Changing a nanobody against an Actinomadura DUF5753 protein

The target is a DUF5753 domain-containing protein from Actinomadura, and the sequence used here may be a single domain of it.

Target sequence: MSAATKTATAKTCPAWCAGDHADSADYRHHQGRGITPTFGLYASISWSEPLTATARAMDAGPKVFFKVGDGSLSLTAQQATDLAEVMEELERDDAAGLLRDMVARIERAS

The site is a largely helical surface, rich in charged side chains and bordered by a loop. The binder is a nanobody (VHH), numbered sequentially along its chain and not by an antibody scheme.

Starting nanobody: QVQLVESGGGLVQVGGSLRLSCVVSGSTFSFNPVGWYRQAPGKRREMVADIFYDGDTYYAGSVKGRFTISRDNAKKTSYLQMNNVKPEDTGVYYCRLLIYGGYWGQGTQVTVSS

Folding the sequences together gives this model.
């Protein structure tokens, strides 16, 4: 079988993945398109898919990269959910909605 | 205080079409993904479709290719276009905003007759 092309990688990607990968021996790196609902907010999803048993032992799953102003966080799906609840309590529906959007995309792809 | 009102349900013949609406008040609609769910008598409520902030969509396998979800942020409304309906599409249809947990209105009944 010939080596996989960029088109072939789309067949194994999570639905949120943009399709371009940077692979190493141990990982396939998936990156989703960033979402900016308003100035000062940004989120995207990434996942270093493990390709070896050693890498699988270290896998924390997809992460939400979340920026607010100049600050940024790399969050698990659970951490993003928890933060969305805080943002709801603070009535920051824009930030909460963005975080809930990212988590829902992760959940639908799993 | 968030309110979601589903409408547009009714009786439809197998193979027919129906459009459901979900009007949202009391919240920031534009930043929130919208989901449509359905529940047939004696069955669990099941996910039907999602629409995300940027217009990306997800569909349950049983409705993919037949249903289309959309949103109009200016009207704070989501639509579910149901085409080529089947008897198994019969049920109460609900919309949900993912923010603030799952608000479930009274829903709108869809009945597919043969």
């Amino acid at each position: 079988m010939s080596a996989a092309t960029k088109t072939a990688t789309a067949k194994t990607c999570p639905a949120w993945c943009a399709g371009d990968h940077a692979d190493s021996a141990d990982y396939r790196h998936h990156q989703g398109r960033g979402i900016t609902p308003t100035f000062g907010l940004y989120a995207s999803i990434s996942w270093s898919e493990p390709l070896t048993a050693t890498a699988r032992a270290m896998d924390a799953g997809p992460k939400v990269f979340f920026k607010v102003g100049d600050g940024s966080l790399s969050l698990t799906a659970q951490q993003a959910t928890d933060l969305a609840e805080v943002m709801e309590e603070l009535e920051r529906d824009d930030a909460a909605g963005l975080l809930r959007d990212m988590v829902a995309r992760i959940e639908r792809a799993s | 205080q968030v309110q979601l009102v589903e409408s547009g349900g009714g009786l439809v013949q197998v193979g027919g079409s129906l459009r459901l609406s979900c009007v949202v008040s009391g919240s920031t609609f534009s930043f929130n993904p919208v989901g449509w769910y359905r529940q047939a008598p004696g069955k669990r409520r099941e996910m039907v479709a999602d629409i995300f902030y940027d217009g990306d969509t997800y569909y349950a396998g049983s409705v993919k290719g037949r249903f289309t979800i959309s949103r109009d942020n200016a009207k704070k409304t989501s639509y579910l276009q149901m085409n080529n309906v089947k008897p198994e599409d019969t049920g109460v249809y609900y919309c949900r905003l993912l923010i603030y947990g799952g608000y479930w209105g009274q829903g709108t009944q869809v009945t597919v007759s043969s």

At the outset, the binder's CDR3 meets the target's acidic E88 and D93, while CDR1 lies against target P37, D93, D94 and D101. CDR2 reaches from the target's loop residues R33, I35 and P37 to its helical residues D101, A104, R105 and R108. Every structure and outcome described here is computed, and none is measured. Each trial alters the best design so far, called the current lead, and is judged against it.

1. Y53V/Y100E comes out far behind the starting design in the prediction. Binder Y53, in CDR2, normally rests on target I35 and P37 and hydrogen-bonds to the P37 backbone, while its own backbone bonds to target D101. Binder Y100, in CDR3, packs against and hydrogen-bonds to target E88 and D93. The variant cannot be placed reliably on the target. A glutamate beside two acids may be repelled, but the effects of the two changes cannot be separated.

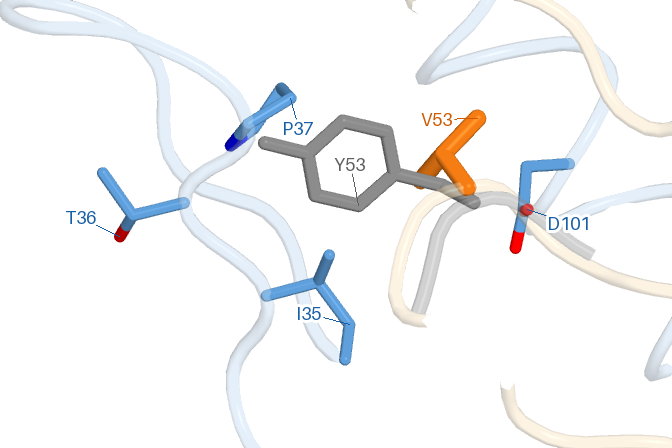
Y53V near target I35, T36, P37 and D101, with the old side chain gray, the new one orange and target residues blue. The close-ups each come from a single predicted structure, whose polar contacts are dashed; the description keeps to bonds found in a majority of the models.

2. Y100L also falls far behind in the prediction, with no dependable pose. Leucine is hydrophobic but has neither the ring that lies against target E88 and D93 nor a hydroxyl to offer D93. It may simply be a poor partner for so polar a patch.

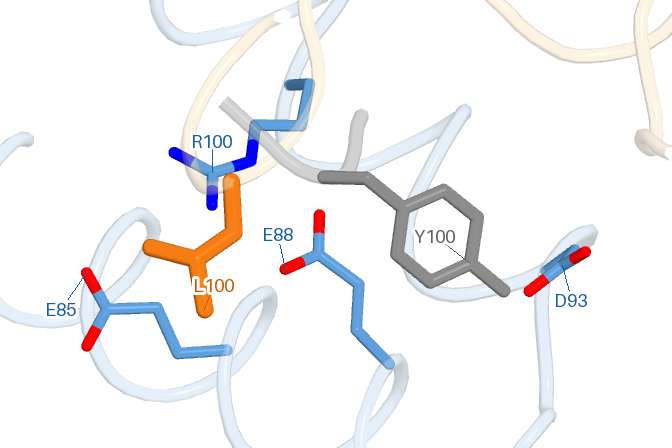
Y100L, laid onto the earlier design's pose, with target E85, E88, D93 and R100.

3. With Y58S, the design comes out behind in the prediction. Binder Y58, in CDR2, lies against target R108, and aromatic rings generally pair well with the flat guanidinium group of arginine. Serine is probably too small to supply that surface, although the variant's placement is too uncertain to show its contacts.

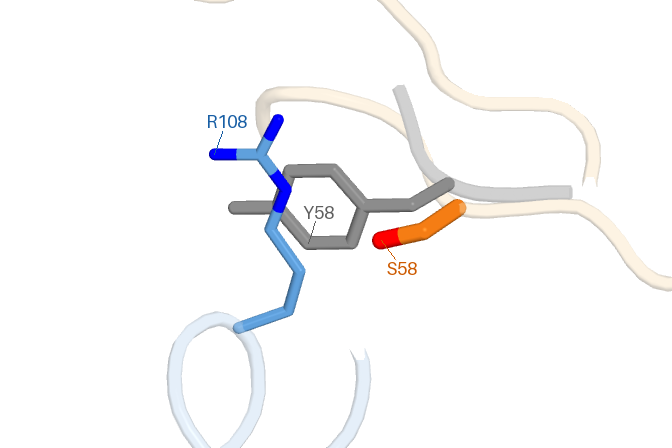
Y58S beside target R108.

4. The prediction puts Y100T behind, so the starting design remains the current lead. Threonine has a hydroxyl, but on a short, branched side chain that is unlikely to reach target D93 as tyrosine does. No trustworthy pose emerges, and the contacts do not explain why it costs less than leucine.

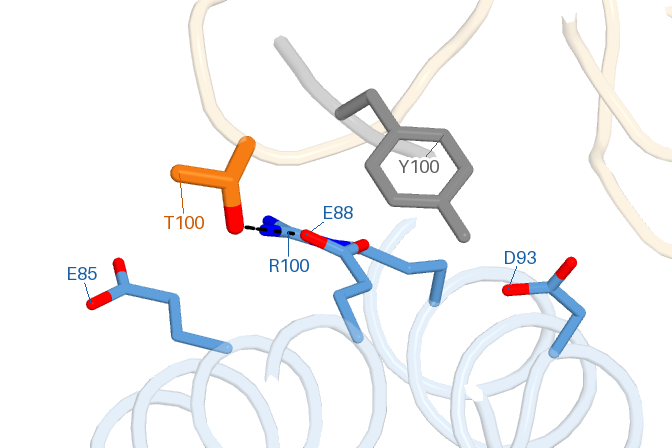
Y100T with target E85, E88, D93 and R100.

5. I99K comes out ahead in the prediction and becomes the current lead. In CDR3, an isoleucine packed against target E88, D93 and A96 gives way to a lysine that forms a salt bridge with D93. Binder Y100 loses its hydrogen bond and packing with that aspartate, while binder F31 gains contact with target T38 and D93, and binder P33 with target R100. A positive charge plausibly suits this acidic patch, though the neighbouring adjustments may contribute.

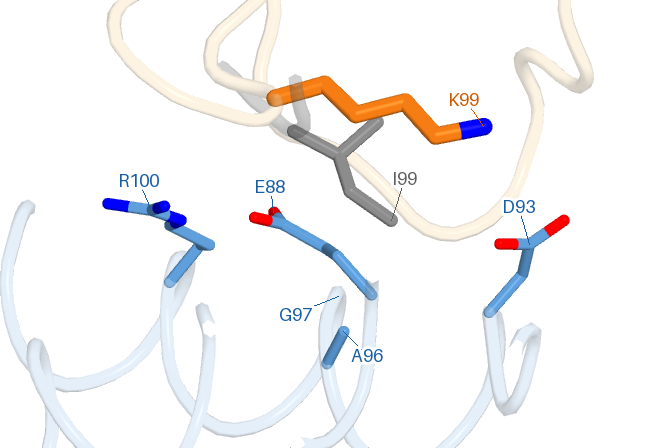
I99K among target E88, D93, A96, G97 and R100.

6. F31G/K99G lands far behind the current lead in the prediction. The pair removes both the CDR1 ring that covers target P37, T38, D93 and D94 and the lysine that pairs with D93. Glycines can also make loops more flexible. The modelled complex is unreliable, and either change could be responsible.

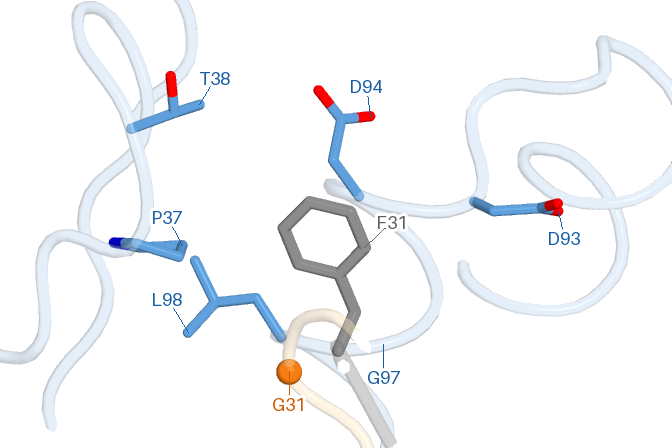
F31G with target P37, T38, D93, D94, G97 and L98.

7. F31K, made alone, comes out far behind in the prediction. Lysine might seem a natural partner for target D93 and D94, yet the variant finds no convincing pose. The phenylalanine also covers target P37 and T38, which suggests that this spot needs a broad packing surface more than an opposite charge.

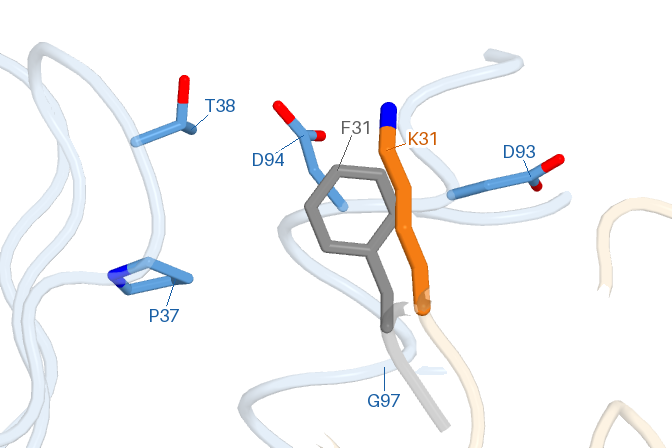
F31K with target P37, T38, D93, D94 and G97.

8. For Y53F/Y58R, the predicted result is far behind the current lead. Phenylalanine at binder position 53 has no hydroxyl to offer the backbone of target P37, and arginine at 58 puts a positive charge where a ring lay against target R108. Repulsion is a reasonable suspicion, but with two changes and an uncertain pose it cannot be confirmed.

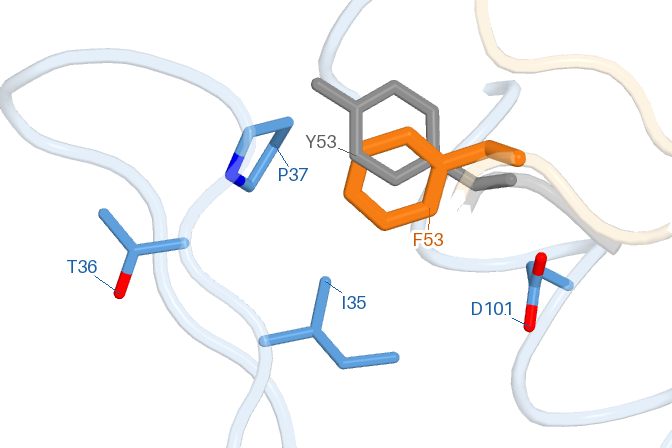
Y53F near target I35, T36, P37 and D101.

9. Y53G/Y100R comes out about level in the prediction and is not carried forward. Binder G53 gives up the contacts with target I35 and P37 but keeps its backbone hydrogen bond to target D101. The new arginine retains packing and a backbone bond with target E88, and adds packing on target E85 and a salt bridge with E89. Meanwhile, binder D54 comes close to the like charge of target D101. Gains may offset losses, or both changes may be nearly neutral. Either way, this combination does without both tyrosines.

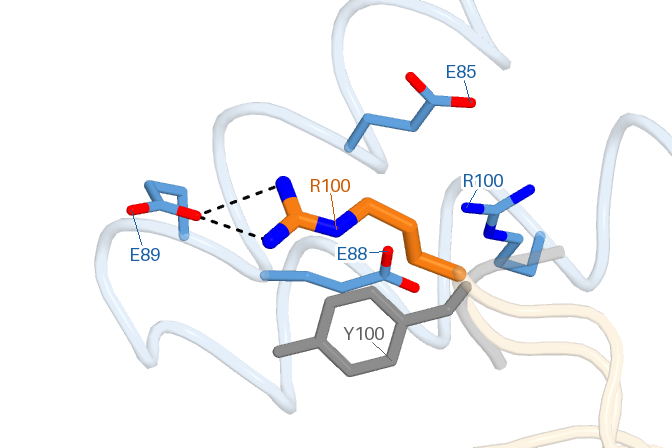
Binder Y100R with target E85, E88, E89 and R100.

10. K99H drops far behind in the prediction and leaves the binder's placement in doubt. Histidine is shorter than lysine and mostly uncharged at neutral pH, so it probably cannot maintain the salt bridge with target D93. Charge is unlikely to be the whole story, since uncharged isoleucine packs here in the starting design. The rigid, polar ring may serve neither role.

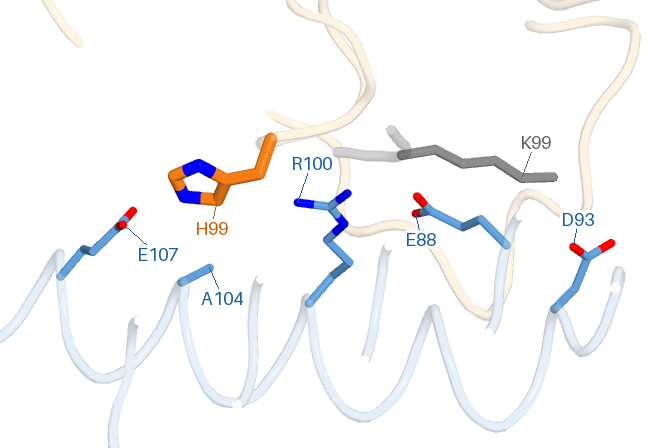
K99H, laid onto the earlier design's pose, with target E88, D93, R100, A104 and E107.

11. Y53L moves ahead in the prediction and joins I99K in the current lead. Leucine gives up the tyrosine's contacts with target I35 and P37, keeps the backbone hydrogen bond to target D101, and now packs against that residue too. Elsewhere, packing is lost between binder P33 and target R100 and between binder D50 and target R108, as is a hydrogen bond from binder Y100 to the backbone of target E88. The smaller side chain may sit more comfortably against the helix, a reminder that a design can shed contacts and still improve.

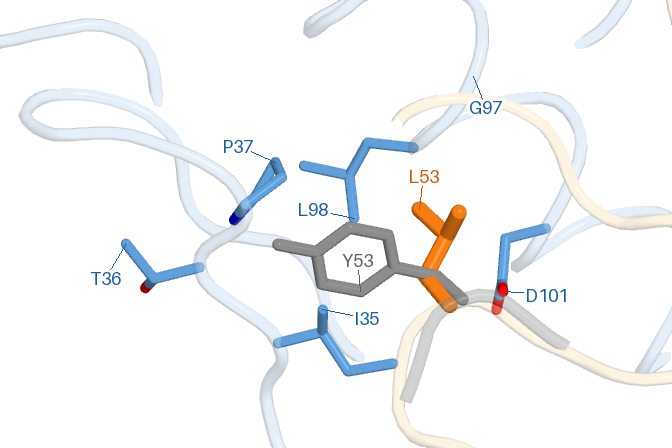
Y53L among target I35, T36, P37, G97, L98 and D101.

12. D56K comes out behind in the prediction. Binder D56, in CDR2, forms salt bridges with target R33 and R105, whereas lysine only grazes target A15 and R105. Nearby binder D54 also loses its bridge to R33. The likely lesson is that these two arginines are best met by negative charge.

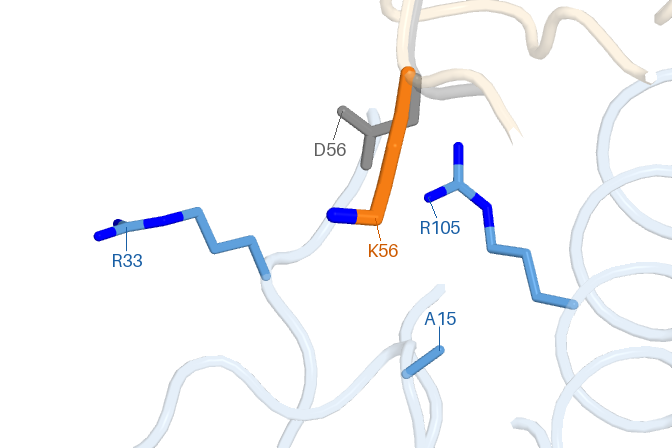
D56K with target A15, R33 and R105.

13. The prediction places L53Y/K99G far behind, without a credible pose. The first change undoes the gain of trial 11, and the second removes the lysine's packing on target E88 and its salt bridge with D93. The variant differs from the lead of trial 5 only by the glycine, so losing the side chain at binder position 99 probably accounts for much of the damage.

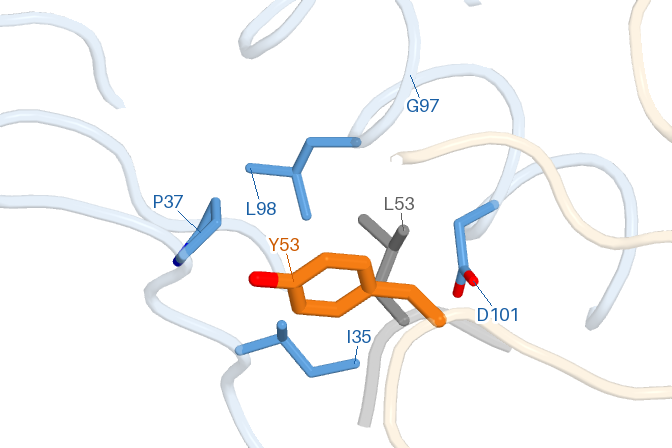
L53Y near target I35, P37, G97, L98 and D101.

14. L53F ends up behind in the prediction. The ring regains packing on target I35 and P37 and keeps the backbone bond to target D101, but lacks leucine's packing on D101. Binder P33, D50 and Y100 also regain packing on target R100, R108 and E88, respectively. These added contacts do not explain the setback, which may reflect a better fit of leucine against the helix.

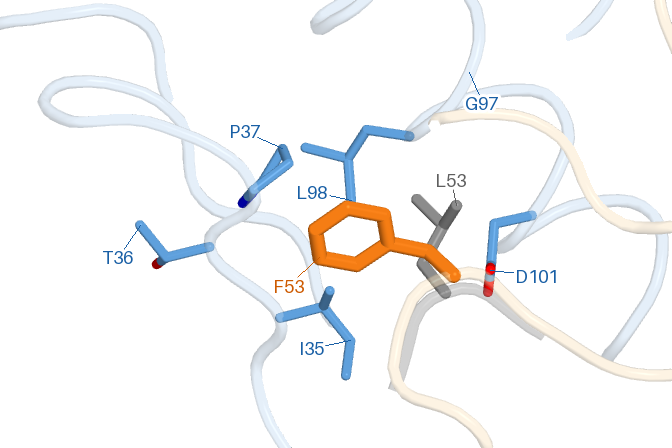
L53F among target I35, T36, P37, G97, L98 and D101.

15. Y58F runs roughly even with the current lead in the prediction and is not kept. Phenylalanine still lies against target R108 but loses the hydrogen bond to its backbone. Taken with the serine result, this suggests that the ring matters more than the hydroxyl.

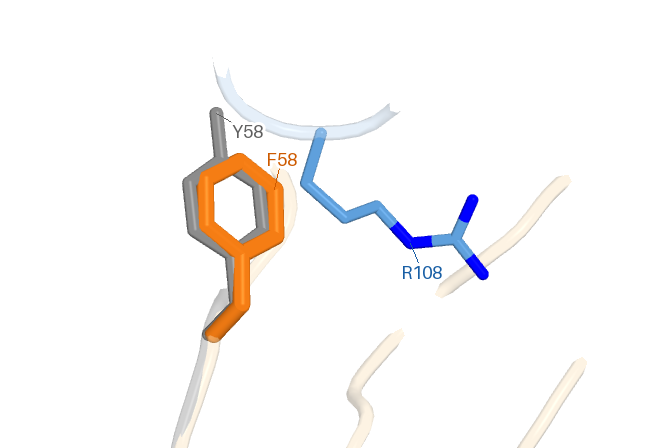
Y58F beside target R108.

16. F31Y leaves the prediction essentially unchanged, and the current lead keeps its phenylalanine. Both rings pack against target D93 and D94, and the added hydroxyl finds no hydrogen-bond partner on the target. Either aromatic residue appears to serve.

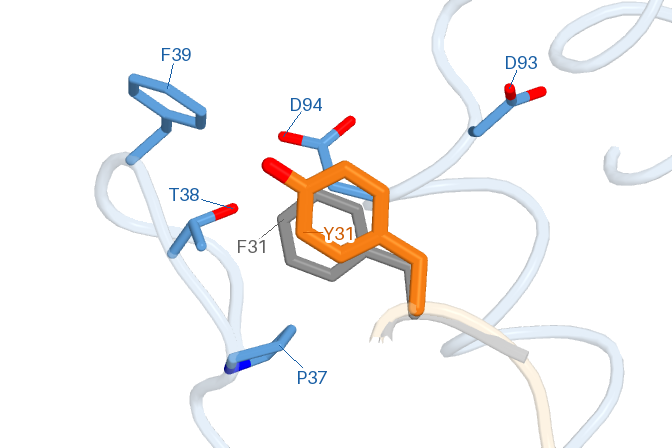
F31Y with target P37, T38, F39, D93 and D94.

17. With Y58D, the design comes out far behind in the prediction. Aspartate could in principle pair with target R108, but in the model it hardly reaches that residue, and the tyrosine's packing and hydrogen bond are gone. Binder D50 already offers R108 a negative charge, so position 58 seems more useful as a ring.

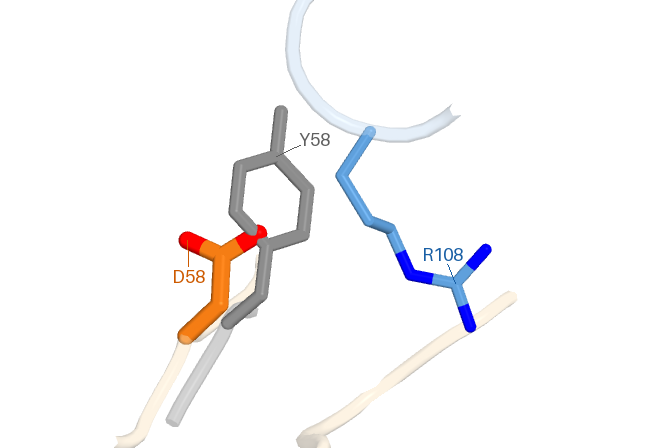
Y58D beside target R108.

18. P33T/K99I comes out ahead in the prediction and becomes the current lead. In CDR1, a proline that only packs against target D101 becomes a threonine that hydrogen-bonds to it. Binder position 99 returns to isoleucine, trading the salt bridge for packing across target E88, D93 and A96. Binder Y100 recovers packing on E88 and its hydrogen bond to D93, and binder L98 gains contact with target R100. The new threonine bond is an appealing explanation, since isoleucine trailed lysine earlier, but neither change is tested alone in this background and the credit belongs to the pair.

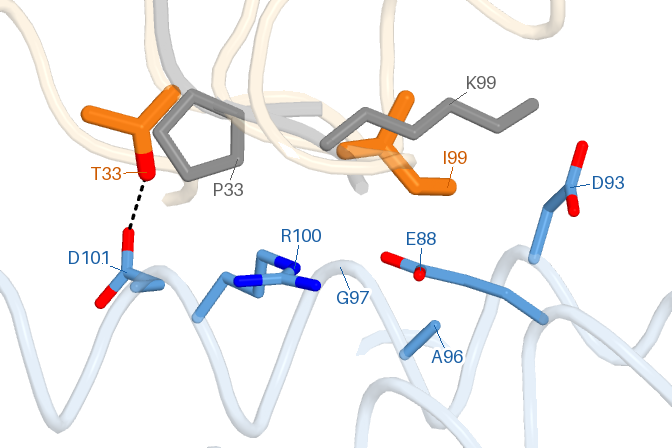
K99I and P33T with target E88, D93, A96, G97, R100 and D101.

The best design overall is that of trial 18, which comes out far ahead of the start in the prediction and has a confidently modelled interface. Because position 99 has returned to isoleucine, its net changes are P33T/Y53L.

Final nanobody: QVQLVESGGGLVQVGGSLRLSCVVSGSTFSFNTVGWYRQAPGKRREMVADIFLDGDTYYAGSVKGRFTISRDNAKKTSYLQMNNVKPEDTGVYYCRLLIYGGYWGQGTQVTVSS

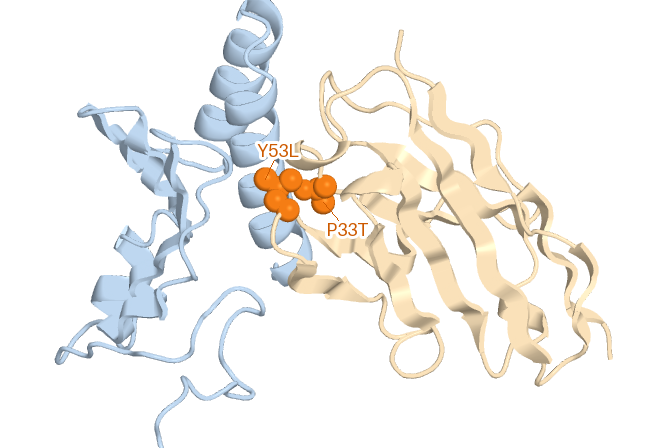
The whole final complex, with the target pale blue, the binder pale orange and the side chains that differ from the start as orange spheres.

Around the target's arginines, the predictions favor acids and rings in particular places. Binder D54 and D56 pair with target R33 and R105, and binder D50 with target R108. That arginine also favors tyrosine or phenylalanine at binder position 58, and it contacts framework Y37 and M47. Around target D101, the favored design has leucine at binder position 53 and threonine at 33, with binder F52 lying along the helix. The roles of binder Y37, M47, D50, F52 and D54 rest on modelled contacts alone, as no trial changes them.

At the acidic end of the site, the predictions favor an aromatic ring at binder position 31 and either a charge-pairing lysine or a packing isoleucine at 99, the latter doing best alongside T33. Tyrosine suits binder position 100, where arginine is tolerated in one combination. They disfavor lysine at 31 or 56, serine or aspartate at 58, histidine and probably glycine at 99, leucine or threonine at 100, and a ring in place of leucine at 53. Above all, they caution against trading the rings at 31 and 58 for charges merely because an opposite charge lies nearby on the target.